# Substitutions in a minibinder against dihydroorotate dehydrogenase

Target, dihydroorotate dehydrogenase: MSTPELIYKIATEAAFTPARHADSFAGMPIDANDGYMHFSTAEQLSETLRLHFAGQADLVLLAVRTADIAADLVWEASRGGALFPHLYDRPLPASAIAWEAPLSVAADGSCTLPEAVR

Starting binder: GAAEESARLLALLQAMSPEQRERLYEKQSYLRFRMKEYARKGLLEEIYELFMEVYRASPPEEKPLLRAFLARFLRGVAAGKYGPGVYYSDYYQ

Computed backbone of the complex, before any changes:
């Protein structure tokens, strides 16, 4: 029963820009709608980008240390029975972000991920 | 603590088949959709009534997960996440 060291948040550049000058990131509109912040594991990223972000430029990928949010990180079943990491009850602390990288998703849903994604 | 409880709930999920987890996900999605509708309207008793109807009918292995789900939802209600007038048209898995 091991959790990955890093999980990933996809954001728009516009939504994340204010957080670079703040202590935390509140997430995307879908997160407010659902009541928790959505994350992906490395293995889940390509499908998530293809299904929900096709054709979108000006995205940023945030790599987040699970150890820094462990107390509030919840794994929940999603479509297909896959387990996805969710953050409840607080915004993402800026100190938990290990790195960020720009992303752009082609119209067909394909995306070249940063090599650091593991 | 909270970390120990999270680990226990994850272990329950990992013991389920993908089909069992998908059925749980669909149930939780239904509950979340309806409970948000009630919360937006200020209908708190209806939230509990709906949850208990589904909870009583659910298999025993799902019940700890459903209780935790309700607790997380109600903390969101208390924090004002589901107030009247909030509308969300985009919902993804």
């Amino acid at each position: 029963m091991s959790t990955p060291e890093l999980i990933y948040k996809i954001a728009t550049e516009a939504a994340f820009t204010p957080a670079r000058h703040a202590d935390s990131f509140a997430g995307m509109p879908i997160d407010a709608n659902d009541g928790y912040m959505h994350f992906s594991t490395a293995e889940q990223l390509s499908e998530t980008l293809r299904l929900h972000f096709a054709g979108q430029a000006d995205l940023v990928l945030l790599a987040v240390r699970t150890a820094d949010i462990a107390a509030d990180l919840v794994w929940e079943a999603s479509r297909g029975g896959a387990l996805f990491p969710h953050l409840y009850d607080r915004p993402l602390p800026a100190s938990a972000i290990a790195w960020e990288a720009p992303l752009s998703v082609a119209a067909d849903g394909s995306c070249t991920l940063p090599e650091a994604v593991r | 603590g909270a970390a120990e409880e999270s680990a226990r709930l994850l272990a329950l999920l990992q013991a389920m088949s993908p089909e069992q987890r998908e059925r749980l996900y669909e149930k939780q999605s239904y509950l979340r959709f309806r409970m948000k509708e009630y919360a937006r309207k200020g209908l708190l008793e209806e939230i509990y009534e709906l949850f208990m109807e589904v909870y009583r009918a659910s298999p025993p292995e799902e019940k700890p997960l459903l209780r935790a789900f309700l607790a997380r939802f109600l903390r969101g209600v208390a924090a004002g996440k589901y107030g009247p007038g909030v509308y969300y048209s985009d919902y993804y898995q």

All structures and binding outcomes here are computed predictions, not experimental measurements.

## 1. Y88M and Y92F

Y88M and Y92F in the binder are expected to leave affinity about unchanged. Both lie in the C-terminal loop. Position 88 makes no consistent contact as either residue, and F92 loses only the tyrosine's glancing contact with target I30 and H52. The starting design remains the template, the best design so far, on which each trial builds.

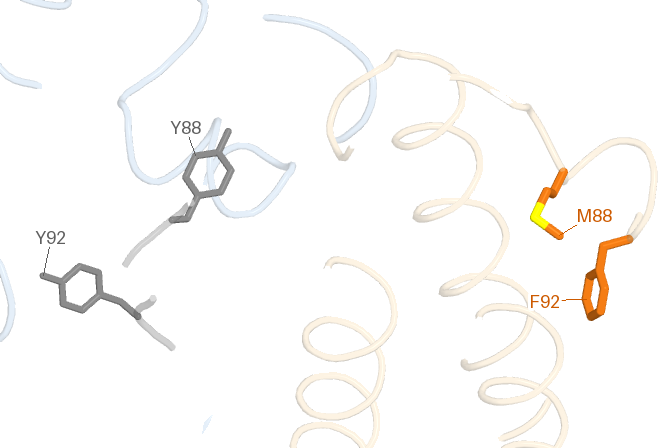
Y88M and Y92F, with the old binder overlaid on the new pose, old side chains gray, new ones orange, and no target residue (otherwise blue) near enough to draw. These views use one predicted model apiece and draw its polar contacts as dashes; the description keeps to bonds found in a majority of the models.

## 2. D90R and Q93D

The D90R and Q93D pair is predicted to enhance affinity and becomes the template. Q93, the binder's last residue, only grazes the target. D93 forms a salt bridge with target R79, packs against R79 and F84, and hydrogen-bonds to S78 and, through its backbone, H86. Binder Y92 also settles against target H38 and F53, while binder Y25 leaves target R79.

Position 90 makes no stable contact before or after. An acid anchoring the tail beside an arginine is thus the likelier explanation, although this trial does not isolate it.

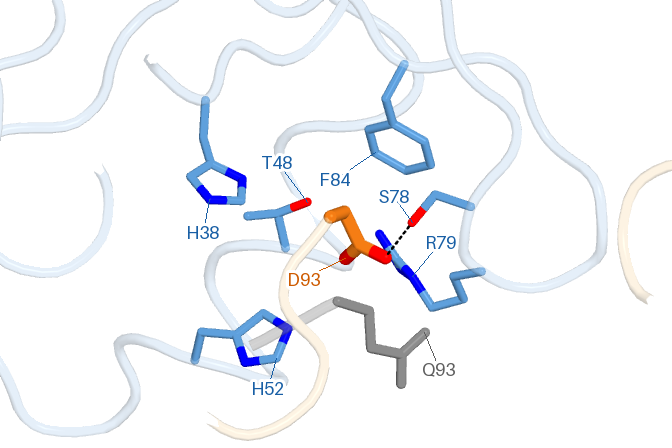
Q93D among target H38, T48, H52, S78, R79 and F84.

## 3. S89N

The S89N variant is modelled to bind about as readily as the template and is not kept. The loop serine only brushes target I30, and asparagine finds no lasting partner, so there seems little to lose here.

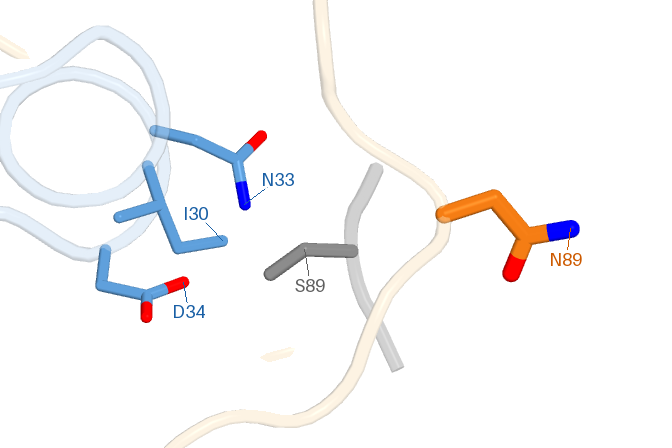
S89N near target I30, N33 and D34.

## 4. R21E and F69V

With R21E and F69V, the design is predicted to be a severely compromised binder. In the template, R21 on helix 2 lies against target A77, G81 and L83 and hydrogen-bonds to the G81 backbone, whereas F69 on helix 4 hardly reaches target E76. The variant cannot be placed reliably. I suspect the loss of arginine's reach and packing, but shrinking F69 could also disturb the binder's fold.

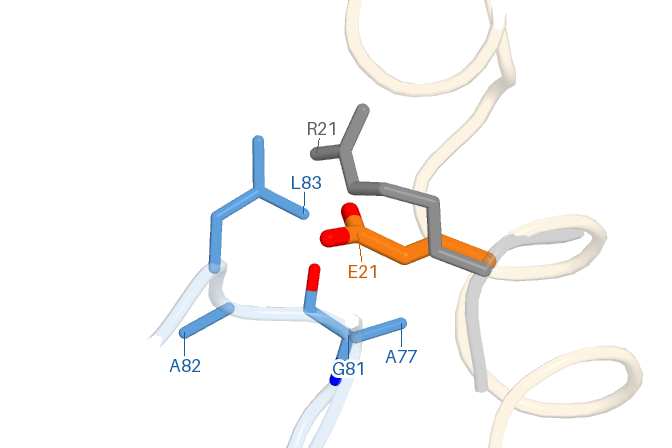
R21E overlaid on the earlier design's pose, with target A77, G81, A82 and L83.

## 5. R75N

Carrying R75N, the binder is predicted to bind worse than the template. R75 on helix 4 packs against target D89 and forms a salt bridge with it, while the shorter, neutral asparagine scarcely reaches it. Because this substitution stands alone, it is good evidence that the charge pair contributes.

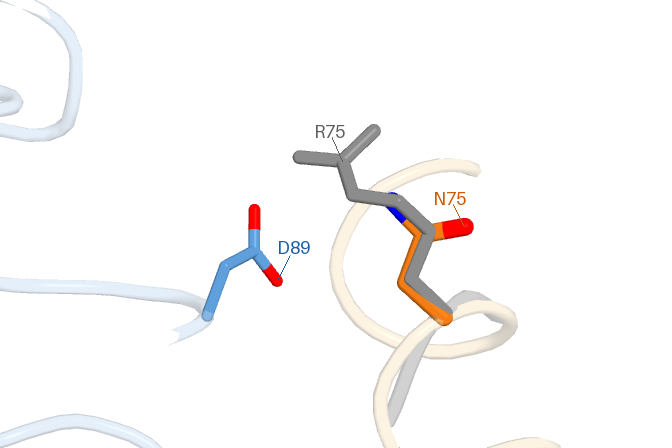
R75N opposite target D89.

## 6. E22S and Y25L

Given E22S and Y25L, the variant is expected to fall far short of the template. On helix 2, S22 trades packing against target G80 for a hydrogen bond to the G81 backbone, and L25 keeps the tyrosine's contacts with target A77 and S78. In the tail, D93 shifts a hydrogen bond from target S78 to T48, and the binder's Y92 backbone picks up S78. These modest exchanges do not explain so large a loss.

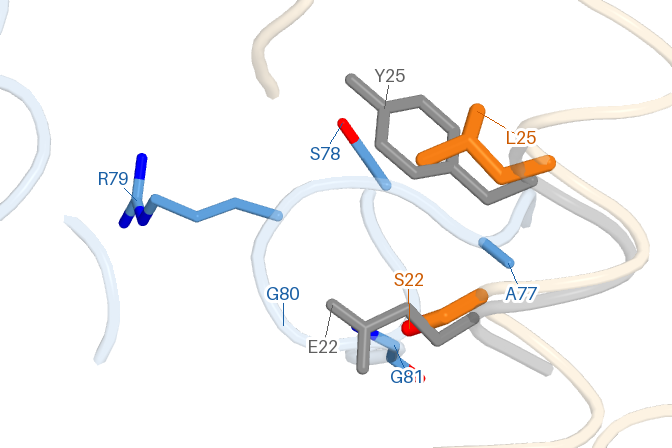
E22S and Y25L along target residues A77 to G81.

## 7. R21M and Y87M

R21M and Y87M are expected to lower affinity sharply. M21 keeps the arginine's packing and adds target A82, but cannot donate the hydrogen bond to G81. In the loop, M87 gains packing and a backbone hydrogen bond with target N33, and binder S89 meets target I30. Binder R75 loses its packing against target D89. Added contact evidently need not help, and the lost R21 hydrogen bond is a plausible cause, though Y87M may share the blame.

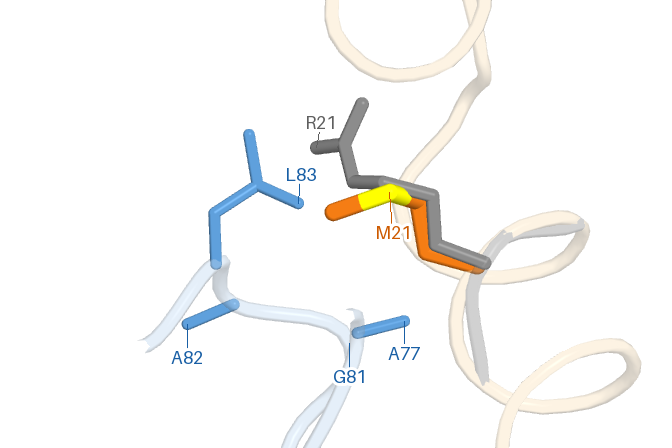
R21M beside target A77, G81, A82 and L83.

## 8. R75Q and K81Y

The combination of R75Q and K81Y is computed to be affinity-reducing. Q75, like asparagine before it, gives up the salt bridge to target D89. Y81 still rests on target G35 but lacks the lysine's hydrogen bond to that backbone. Either loss could matter, and the first agrees with trial 5.

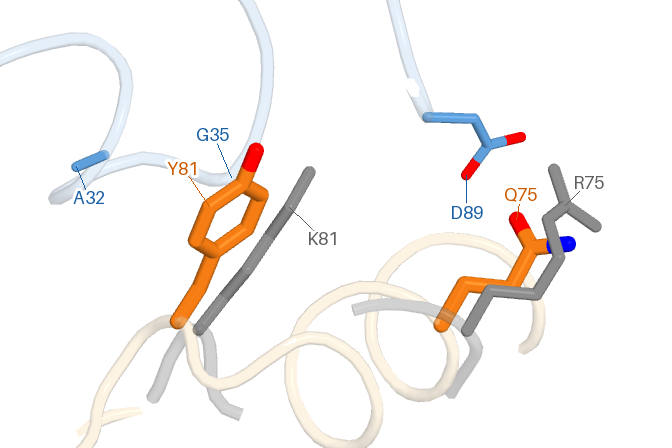
R75Q and K81Y with target A32, G35 and D89.

## 9. Y25A and S29H

The variant with Y25A and S29H is predicted to bind more readily than the template and replaces it. A25 keeps contact with target A77 but lets go of S78, position 29 has no consistent partner as either residue, and binder R75 loses packing against target D89. The contacts do not explain the gain. Perhaps a smaller side chain lets helix 2 sit more comfortably against the target strand, but H29 may also contribute.

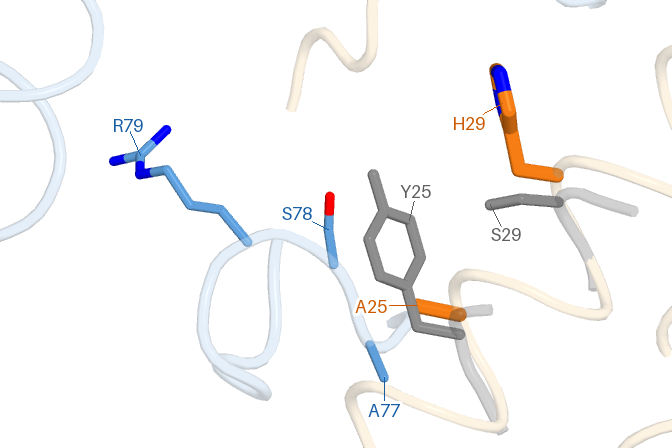
Y25A and S29H facing target A77, S78 and R79.

## 10. A25R and D93Q

A25R with D93Q gives a much poorer predicted binder. No trustworthy pose emerges, so I can only reason from the template. Glutamine removes the side-chain charge that pairs with target R79, while arginine puts bulk and positive charge beside target A77, on the same strand. Both could hurt.

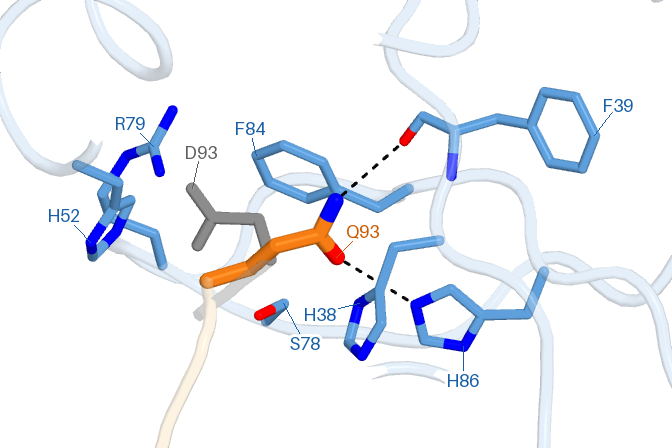
D93Q with target H38, S78, R79, F84 and H86 among its neighbours.

## 11. Y87T

Carrying Y87T, the binder is predicted to bind much like the template, which stays unchanged. The tyrosine's packing against target N33 gives way to a hydrogen bond from the threonine backbone to the same residue, apparently an even exchange.

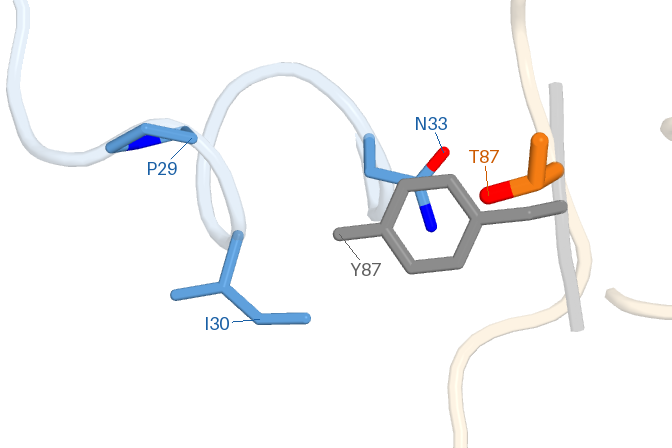
Y87T near target P29, I30 and N33.

## 12. S89W and D93Y

Given S89W and D93Y, binding is expected to fall short of the template's. Y93 abandons the aspartate's contacts with target S78, R79, F84 and H86 and merely skims I30, N33 and H52. W89 finds no stable contact to replace the serine's faint ones, and binder K36 loses a salt bridge with target D34. The simplest reading is that the tail has lost its anchor.

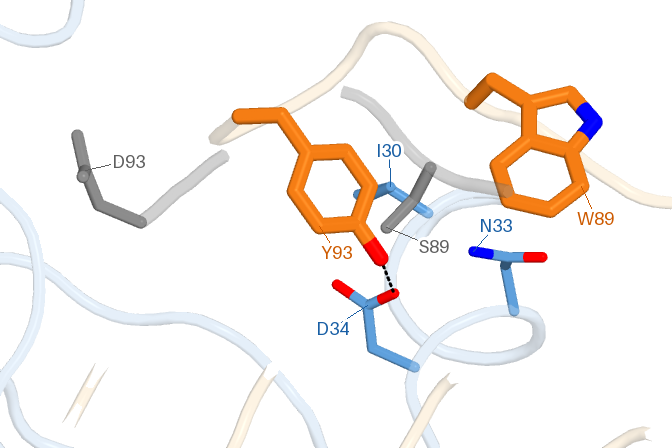
S89W and D93Y, with the old binder overlaid on the new pose, near target I30, N33 and D34.

## 13. A25I and Y92A

A25I and Y92A are expected to lower affinity greatly, and the variant's position on the target is uncertain. A branched isoleucine may crowd target A77 where alanine fits. Binder Y92 has no persistent target contact in this template, so any cost of removing its ring may come through the shape of the tail.

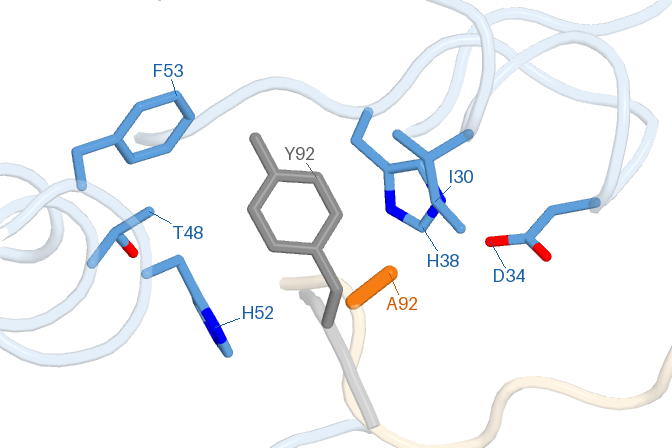
Y92A with target I30, D34, H38, T48, H52 and F53.

## 14. A25V and Y92I

The A25V and Y92I pair is predicted to reduce affinity. Yet V25 adds target S78 to the A77 contact, and I92, unlike the tyrosine, packs against target S78 and forms a main-chain hydrogen bond with the R79 backbone. These contacts do not account for the decline. Every enlargement of A25 has fared worse, but always alongside another substitution.

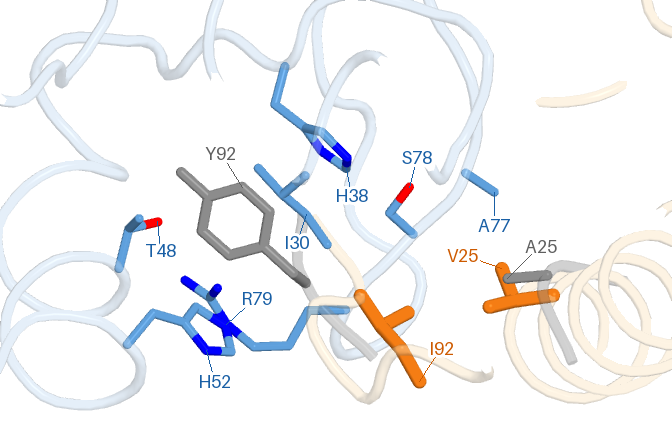
A25V and Y92I with target I30, H38, T48, H52, A77, S78 and R79.

## 15. V86T

The V86T variant is modelled to bind more readily and becomes the template. Valine makes no regular contact, and threonine only brushes target N33. Further along the tail, binder Y92 gains a backbone-to-backbone hydrogen bond with target R79, and binder D93 packs against target T48. Swapping a methyl for a hydroxyl may therefore act indirectly, by favoring a loop conformation that seats the tail better.

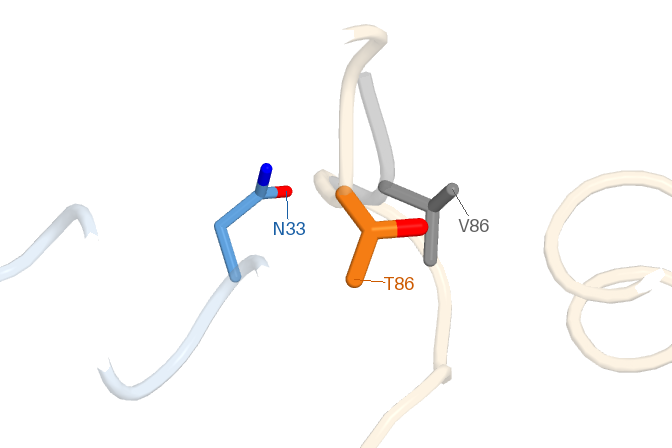
V86T beside target N33.

## 16. Y91M and D93Y

With Y91M and D93Y, the predicted binder is badly compromised. In the template, Y91 nests among target I30, H38, H52 and F53, and D93 engages target H38, T48, S78, R79, F84 and H86. Neither replacement holds a contact. Binder Y87 also leaves target I30, and binder Y92 loses its backbone hydrogen bonds. The tail appears to release when both anchors go.

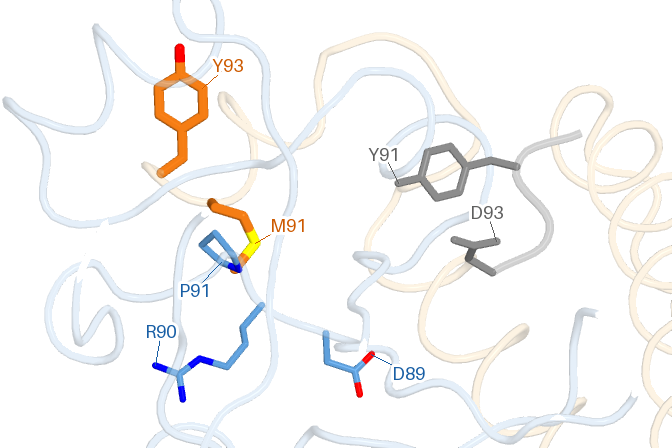
Y91M and D93Y, with the old binder overlaid on the new pose, near target D89, R90 and P91.

## 17. K36E and Y91F

Carrying K36E and Y91F, the binder is predicted to bind worse than the template. F91 preserves the tyrosine's packing, but E36 on helix 2 loses the lysine's hydrogen bond to the target N33 backbone, and binder Y87 slips off target I30. Charge reversal near target D34 seems the likelier cause, although a role for the Y91 hydroxyl is not excluded.

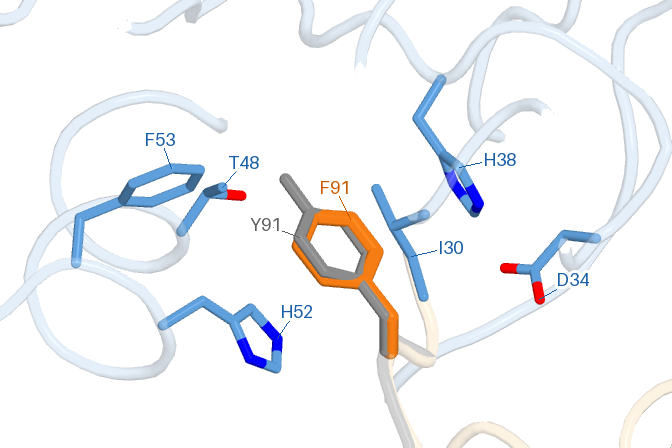
Y91F among target I30, D34, H38, T48, H52 and F53.

## The resulting design

The best design comes from trial 15. It carries Y25A, S29H, V86T, D90R and Q93D, has a confidently modelled interface, and is predicted to bind far better than the starting binder.

Final binder: GAAEESARLLALLQAMSPEQRERLAEKQHYLRFRMKEYARKGLLEEIYELFMEVYRASPPEEKPLLRAFLARFLRGVAAGKYGPGTYYSRYYD

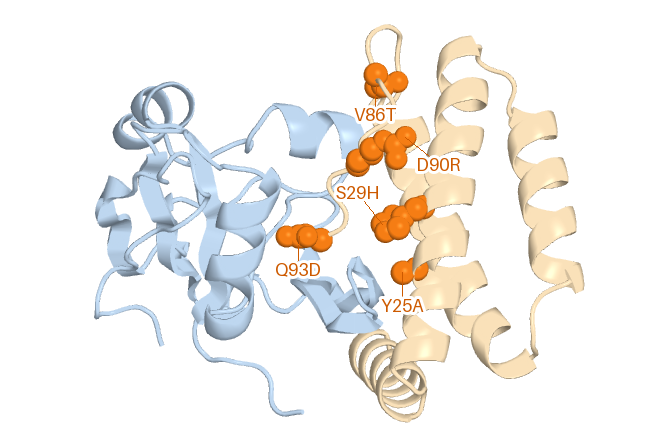
The final complex, with the target pale blue, the binder pale orange and side chains that differ from the start as orange spheres.

## What this target wants from a binder

The predictions favor an anchored C-terminal tail, with aspartate at binder position 93 pairing with target R79 and an aromatic ring at 91 against target I30, H38, H52 and F53. Threonine at binder position 86 helps, probably indirectly, while positions 87 to 89 tolerate some change.

On the helices, they favor long, basic side chains: R21 for the target G81 backbone, K36 for the target N33 backbone and R75 for target D89. Only R75 is tested alone. Binder K81 bonds to the target G35 backbone, and binder R72, never varied, pairs with target E76. Alanine at binder position 25 is favored together with histidine at 29, which hydrogen-bonds to target S78 in the final model.

The predictions disfavor neutralizing R75 and, on the evidence of paired substitutions, replacing R21 or D93, reversing the charge of K36, or enlarging A25.